The target is SdhE, a small protein from Gammaproteobacteria that helps attach the cofactor FAD to succinate dehydrogenase. The site in question is a mostly helical surface, rich in arginine, with an exposed tryptophan and a few small hydrophobic side chains.

Target sequence: MDPAADLRRLRWRCRRGMRELDQLFERWLAREYPTAGDAERGVFLRLLDCEDDRLWRWFMGYEACPDAELAALIARIRALPA

The binder was an antibody Fv, which began as: VH: QVQLQESGPGLVKPSETLSLTCTVSGGSISERFLEWGWIRQPPGKGLEWIGSIWSEVYTYYNPSLKSRVTISVDTSKNQFSLKMNSMTAADTAVYYCAREILKALGPGSRPKVNYFDYWGQGTLVTVSS VL: QSALTQPPSVSGAPGQRVAISCTGSSADSDDGAGVHWYQQLPRTAPKLLIYGGNIRASGVPDRFSGSQSGTSASLVITGLQPEDEADYFCQSLDLSLGEDVFGTGTKVTVL

Modelled complex:
Amino acid sequence: MDPAADLRRLRWRCRRGMRELDQLFERWLAREYPTAGDAERGVFLRLLDCEDDRLWRWFMGYEACPDAELAALIARIRALPA
Amino acid sequence: QVQLQESGPGLVKPSETLSLTCTVSGGSISERFLEWGWIRQPPGKGLEWIGSIWSEVYTYYNPSLKSRVTISVDTSKNQFSLKMNSMTAADTAVYYCAREILKALGPGSRPKVNYFDYWGQGTLVTVSS
Amino acid sequence: QSALTQPPSVSGAPGQRVAISCTGSSADSDDGAGVHWYQQLPRTAPKLLIYGGNIRASGVPDRFSGSQSGTSASLVITGLQPEDEADYFCQSLDLSLGEDVFGTGTKVTVL
Repeated sequence: MDPAADLRRLRWRCRRGMRELDQLFERWLAREYPTAGDAERGVFLRLLDCEDDRLWRWFMGYEACPDAELAALIARIRALPA
Repeated sequence: QVQLQESGPGLVKPSETLSLTCTVSGGSISERFLEWGWIRQPPGKGLEWIGSIWSEVYTYYNPSLKSRVTISVDTSKNQFSLKMNSMTAADTAVYYCAREILKALGPGSRPKVNYFDYWGQGTLVTVSS
Repeated sequence: QSALTQPPSVSGAPGQRVAISCTGSSADSDDGAGVHWYQQLPRTAPKLLIYGGNIRASGVPDRFSGSQSGTSASLVITGLQPEDEADYFCQSLDLSLGEDVFGTGTKVTVL
């Protein structure tokens, strides 16, 4: 599988149909993912496997994520400037 | 409204490099959730995707062409470009640039869509044999 | 690169119904790709008609409709008119390969 094709599929997975969430994922994928290490990329893949209602609550601050690795990544994504 | 316009030579000699530029007006090439693509159509035949670029970050190429294709962006000129090395008569085609939009049609929606909403007029490139 | 399969041609008289099939699109329960349709009038660029399987682009008459199920999609033209004579292409993203894939094209002839 071509690494560029994997990334195009990843961008596809980042589209959840929720404007604010889609913007956060697009920003992270454009700015941070290219230089992220394998461990952090793996955590991001796990994050994308979560259900949309959970992701929404975590990213909007309505609920704390109980998984320490996901929570740390969520915080980093939320901290990226617009 | 967004408009795309191809520019470049209409005639290329065999083994030489094709260089085309697409100028985008009425919108920003850096807008989110977009990709910018090149598609070609040999006379009387179907459409073939050559490749796409997302911002300046990621390029995606048709595997059959990947070894000789480069797509790039110049954000200061609001343009993206195609270079294709080692042209042959089989590469004679109309070359289009196009904008590709990627979105989900609502929360948890299926299908997600990845379609070309604006196209350039196309430019015929002839490779003389 | 694979192509989506379409019939090479279909024809109908004015006022009739024609249908164009597009087969071989990716079907995935979580990441399914929509099928999109383009009209290409002679010596012009393709123009978007239908996206997401069944959504008409702005300005497209309601005699054009689309549907999608599994790995297949269909474009239907009712009330066929002389100006509908054109080539029609389907397109989708092949998620497994990360490639845009066009259909083989269908020439619609109005008799």

Numbering runs sequentially along each chain. Binder residues are labelled VH or VL, and unlabelled residues belong to SdhE. Every structure and every effect on binding here was computed, not measured, and reflects how a predicted interface was judged.

## Variant 1: VH G106L

VH Gly106, in CDR-H3, only grazed the target's Arg16 and Gly17. Computationally, the binder carrying G106L bound comparably to the starting design. The leucine found no lasting contact, so its extra bulk apparently went unused, and it was not kept.

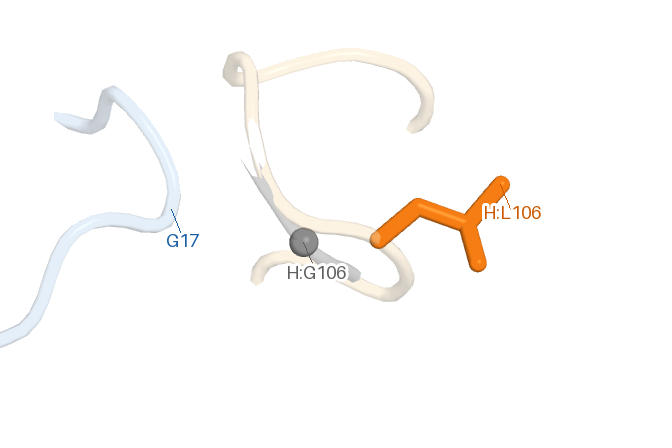
VH G106L near Gly17, with the old side chain in gray, the new one in orange and target residues in blue. Only one of the repeated predictions is pictured each time, with dashes for its possible hydrogen bonds; only those that persist from model to model count as bonds in the text.

## Variant 2: VH K112R and VL D31V

In CDR-H3, VH Lys112 lay against Trp12 and Arg15 and hydrogen-bonded to their backbones, while VL Asp31 in CDR-L1 brushed Trp12. Predicted affinity following K112R and D31V was about unchanged, and neither was retained.

The arginine preserved the lysine's contacts and added a backbone hydrogen bond to Trp12, but brought its positive charge near Arg16. The valine made no steady contact, and VL Leu93 left Trp12. Gains and losses may have cancelled.

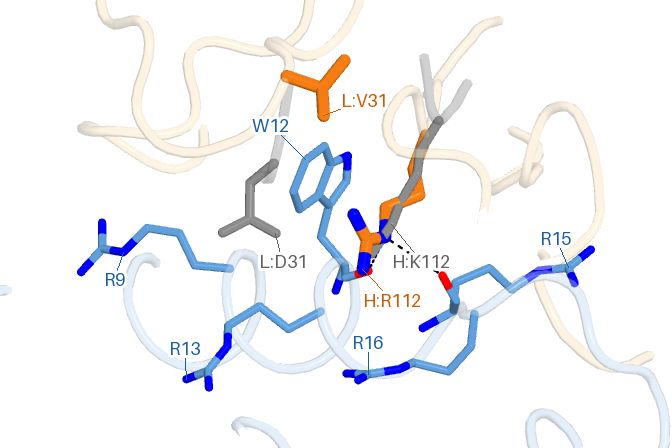
VH K112R and VL D31V, with Arg9, Trp12, Arg13, Arg15 and Arg16.

## Variant 3: VL D31I

VL Asp31, at the fringe of Trp12, next became isoleucine on its own. The modelled effect on binding was neutral. Like valine, isoleucine failed to engage the target, and VL Leu93 again lost Trp12. This position probably lay too far out to matter, and the aspartate stayed.

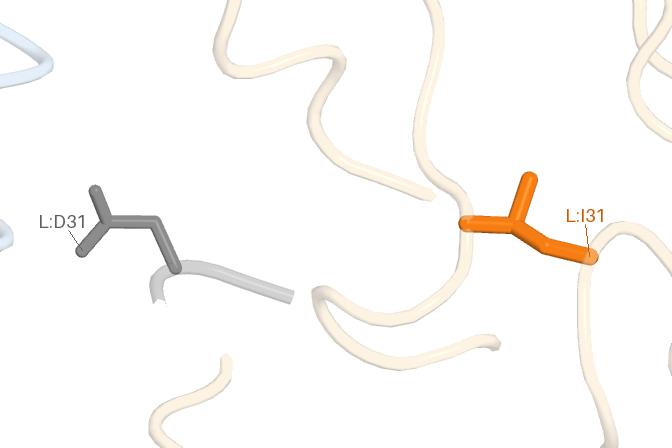
VL D31I, with the old binder laid onto the new pose and no target residue close enough to draw.

## Variant 4: VH Y60Q and VH L102Y

VH Tyr60 in CDR-H2 rested on Ala4 and Arg8, and VH Leu102 in CDR-H3 nestled among Arg11, Trp12 and Arg15. With Y60Q and L102Y in the binder, predicted affinity fell sharply, and the pair was discarded. The variant could not be placed reliably on SdhE. Losing one aromatic ring or crowding in another could have been responsible.

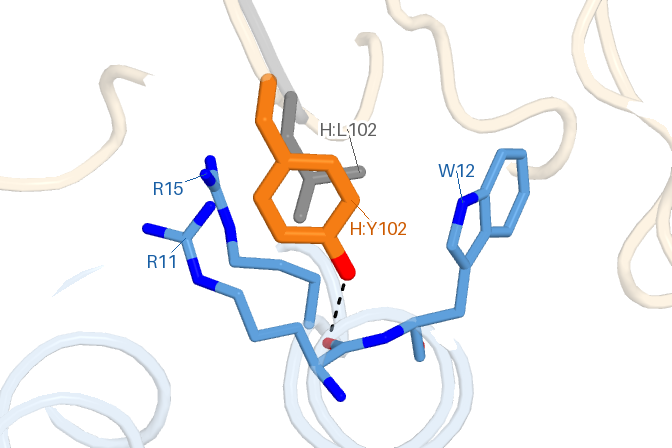
VH L102Y, with Arg11, Trp12 and Arg15.

## Variant 5: VH G108T

VH Gly108 in CDR-H3 shared a backbone-to-backbone hydrogen bond with Arg16. The computed verdict on G108T was no real change from the starting design, which stayed in place. The threonine had no steady contact, suggesting that the hydrogen bond was dispensable.

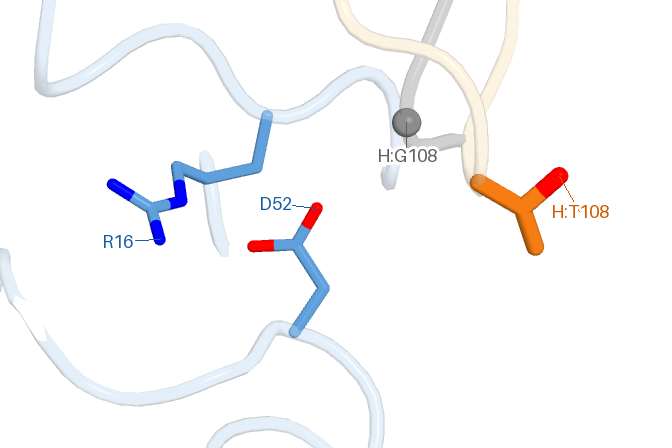
VH G108T, with Arg16 and Asp52.

## Variant 6: VH E35R

Consider E35R, which reversed the charge of a CDR-H1 glutamate that formed salt bridges with Arg8 and Arg11. It greatly worsened predicted binding and was dropped. No trustworthy pose emerged, but the likely cause was that attraction to two arginines had become repulsion.

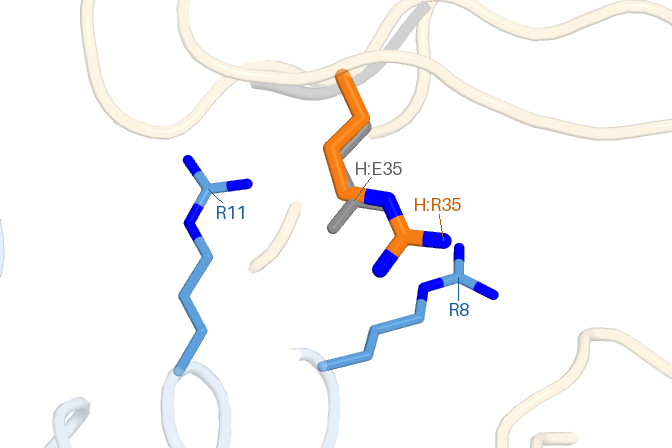
VH E35R laid onto the earlier design's pose, with Arg8 and Arg11.

## Variant 7: VH N114Q and VL G98A

VH Asn114 in CDR-H3 sat against Trp12, and VL Gly98 in CDR-L3 used its backbone to hydrogen-bond with Arg8. Computationally, the binder carrying N114Q and G98A compared favorably with the starting design and became the best design so far.

The alanine kept that hydrogen bond and added packing against Ala5 and Arg8, while the glutamine only skimmed Arg8, Arg11 and Trp12. A methyl group filling a small gap is a plausible explanation, though neither change was tested alone.

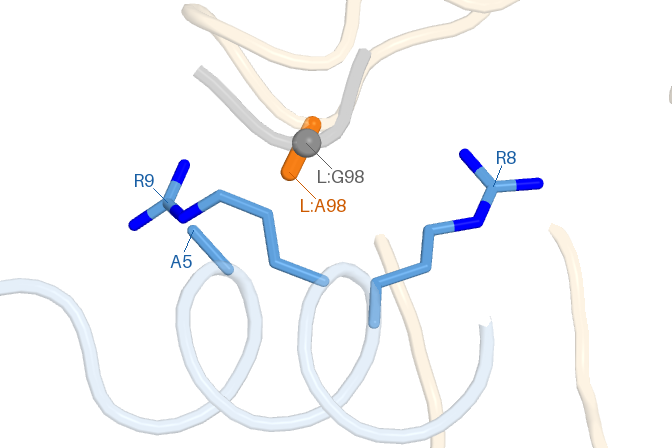
VL G98A, with Ala5, Arg8 and Arg9.

## Variant 8: VH L34I

VH Leu34 in CDR-H1 held Arg11 through a backbone hydrogen bond. Expected affinity after L34I turned out much the same, so leucine remained. The isoleucine lightly touched Arg11 and Glu26. VH Glu35 gained packing against Arg11, perhaps offsetting the loss of this hydrogen bond and another from VH Leu102 to Arg15.

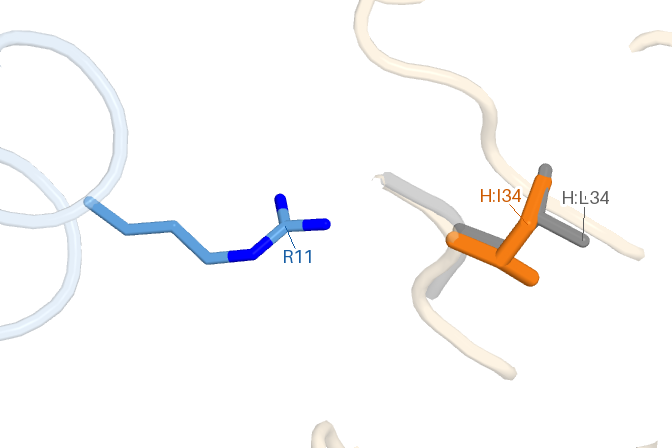
VH L34I beside Arg11.

## Variant 9: VH L102F

VH Leu102 contacted Arg11, Trp12 and Arg15, with a backbone hydrogen bond to the last. The predicted effect of L102F was neutral, and it was not adopted. Phenylalanine reproduced those contacts, and VH Gln114 gained a hydrogen bond to Trp12. A ring evidently fitted here, so variant 4 more likely suffered from the tyrosine's hydroxyl, from VH Y60Q, or from both.

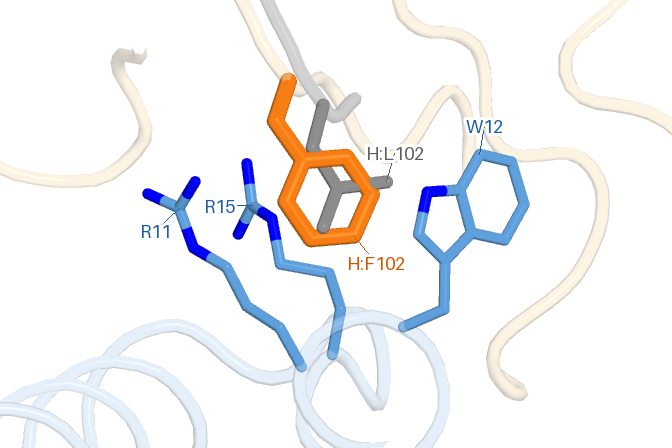
VH L102F among Arg11, Trp12 and Arg15.

## Variant 10: VL L93F

In the best design so far, VL Leu93 of CDR-L3 leaned only on Arg8. When L93F went in, modelled affinity rose, and the change was carried forward.

The phenylalanine reached both Arg8 and Trp12, and its flat ring probably suited their planar groups. VH Trp49 also met Arg8 and VL Leu95 met Arg9, although VH Trp54 lost its hydrogen bond to Glu26 and VL Ala33 left Trp12.

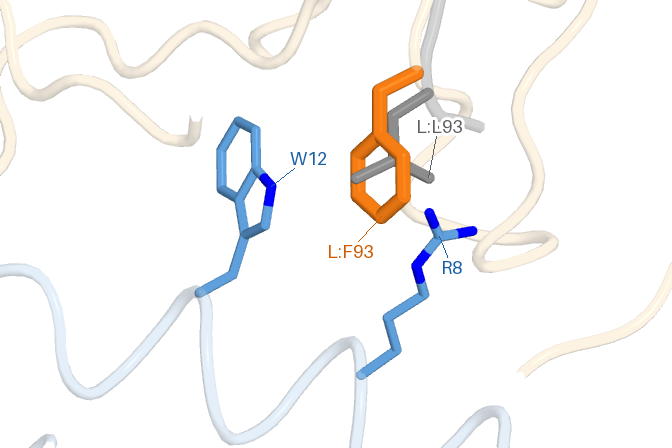
VL L93F, with Arg8 and Trp12.

## Variant 11: VL D100W

VL Asp100 in CDR-L3 formed a salt bridge with Arg8. In the prediction, D100W was a large step back from the best design so far and was rejected.

The tryptophan hardly reached Arg8, VH Trp49 lost that residue, and VH Ala104 came away from Arg15. Contacts gained elsewhere with Arg11 and Glu26 apparently could not replace the charge pair.

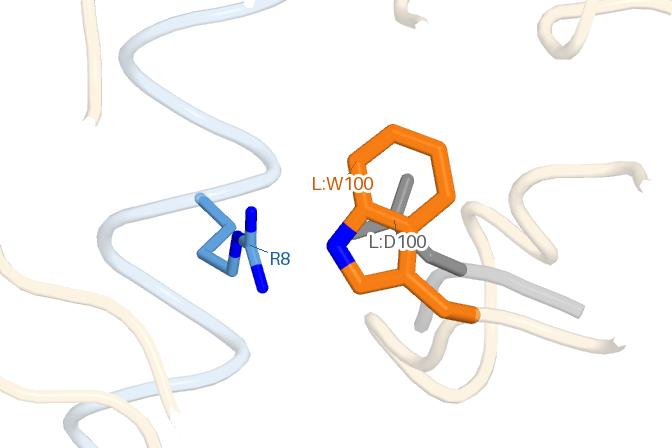
VL D100W beside Arg8.

## Variant 12: VH A104G and VH P107T

Take A104G and P107T, both in CDR-H3, where the alanine rested on Arg15 and the proline grazed Arg16, Gly17 and Met18. Together they worsened predicted binding and were left behind.

The glycine scarcely met Arg15, and the threonine only brushed Gly17. VH Gly108 lost its bond to Arg16, and VH Val57 left Pro34. Adding glycine and removing proline may both have loosened the loop.

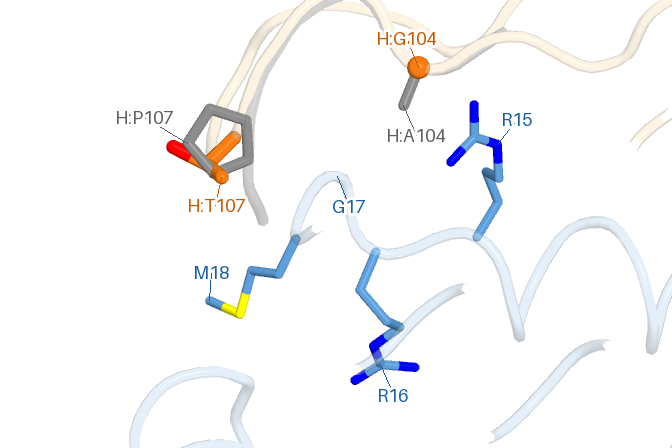
VH A104G and VH P107T, with Arg15, Arg16, Gly17 and Met18.

## Variant 13: VH R32L

VH Arg32 in CDR-H1 lay against Gln23. Computationally, the binder carrying R32L bound more favorably, making it the best design so far.

The leucine settled against Glu26 and Arg27, and VH Trp54 reached Leu7. VH Phe33 switched its backbone hydrogen bond from Glu26 to Arg11, and VH Tyr58 bonded to the backbone of Ala30. Meanwhile, VH Leu34 lost its bond to Arg11 and VH Val57 its packing with Pro34. Removing a positive charge near an arginine-rich surface probably helped, as may the new packing.

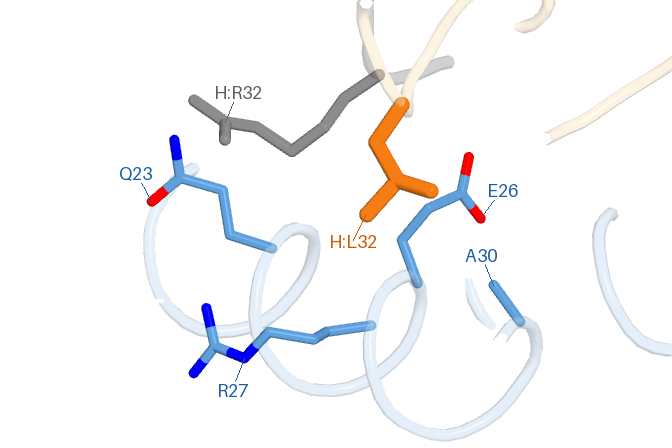
VH R32L, with Gln23, Glu26, Arg27 and Ala30.

## Variant 14: VL L97S

VL Leu97 in CDR-L3 made only glancing contact with Ala5 and Arg9. Computed affinity following L97S was essentially unchanged, and the change was not kept. Serine touched the same pair just as lightly, suggesting that this side chain contributed little.

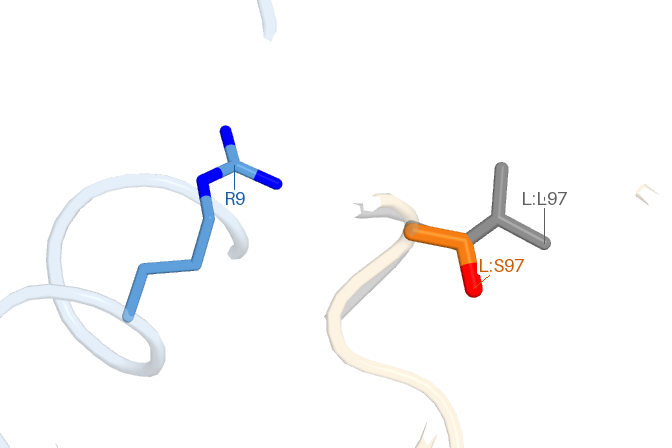
VL L97S near Arg9.

## Variant 15: VH Y58I

VH Tyr58 in CDR-H2 covered Leu7, Ala30 and Pro34 and hydrogen-bonded to the backbone of Ala30. The effect of Y58I on predicted binding was neutral, and tyrosine stayed. Isoleucine retained only Leu7, and the contacts do not explain why that cost so little.

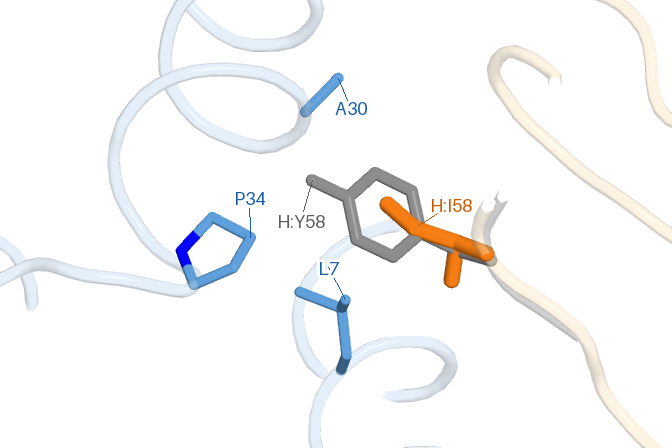
VH Y58I, with Leu7, Ala30 and Pro34.

## Variant 16: VH W54F and VL L95N

VH Trp54 in CDR-H2 spanned Leu7, Arg11, Glu26, Leu29 and Ala30, while VL Leu95 in CDR-L3 touched Arg9 and Trp12. With W54F and L95N in place, expected affinity fell, and both were dropped.

The smaller ring lost Leu7, the asparagine lost Arg9, and VH Tyr58 let go of Ala30. Other VH residues gained contacts with Gln23, Glu26 and Ala30. Reduced hydrophobic coverage was a likely cause, but the two changes cannot be separated.

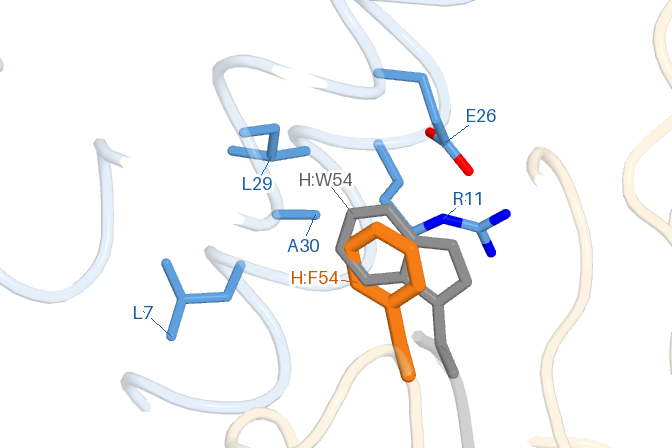
VH W54F, with Leu7, Arg11, Glu26, Leu29 and Ala30.

## The final design and its lessons

The overall best was variant 13, carrying VH R32L, VH N114Q, VL L93F and VL G98A. Its interface was modelled confidently, and its predicted binding was far better than the starting design's.

Final sequence: VH: QVQLQESGPGLVKPSETLSLTCTVSGGSISELFLEWGWIRQPPGKGLEWIGSIWSEVYTYYNPSLKSRVTISVDTSKNQFSLKMNSMTAADTAVYYCAREILKALGPGSRPKVQYFDYWGQGTLVTVSS VL: QSALTQPPSVSGAPGQRVAISCTGSSADSDDGAGVHWYQQLPRTAPKLLIYGGNIRASGVPDRFSGSQSGTSASLVITGLQPEDEADYFCQSFDLSLAEDVFGTGTKVTVL

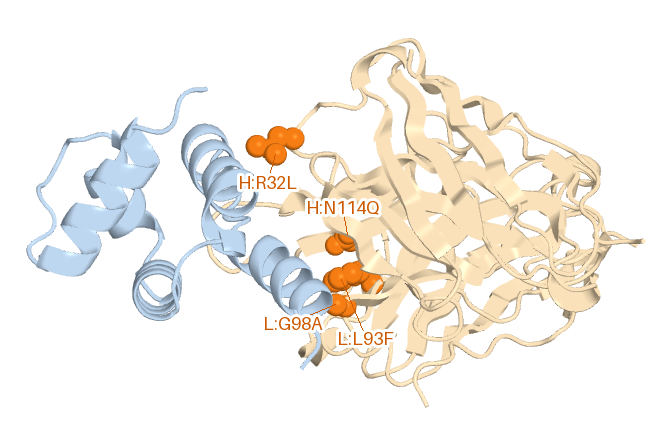
The final complex, with SdhE in pale blue, the binder in pale orange and side chains that differ from the start as orange spheres.

The predictions favored acidic side chains facing SdhE's arginines. VH Glu35, VH Glu100 and VL Asp100 all paired with Arg8, and VH Glu35 also held Arg11. Around those charges, they favored hydrophobic packing: an aromatic ring at VL 93 spanning Arg8 and Trp12, leucine at VH 32, and leucine or phenylalanine at VH 102. Support for VH Trp54, VH Tyr60, VL Leu95 and the small VL Ala98 came only from paired changes.

Extra hydrophobic bulk at the fringes, at VH 106 or VL 31, brought no predicted gain, and loosening CDR-H3 looked risky. Above all, the predictions argued against trading the acids at VH 35 and VL 100 for a positive charge or a bulky neutral ring.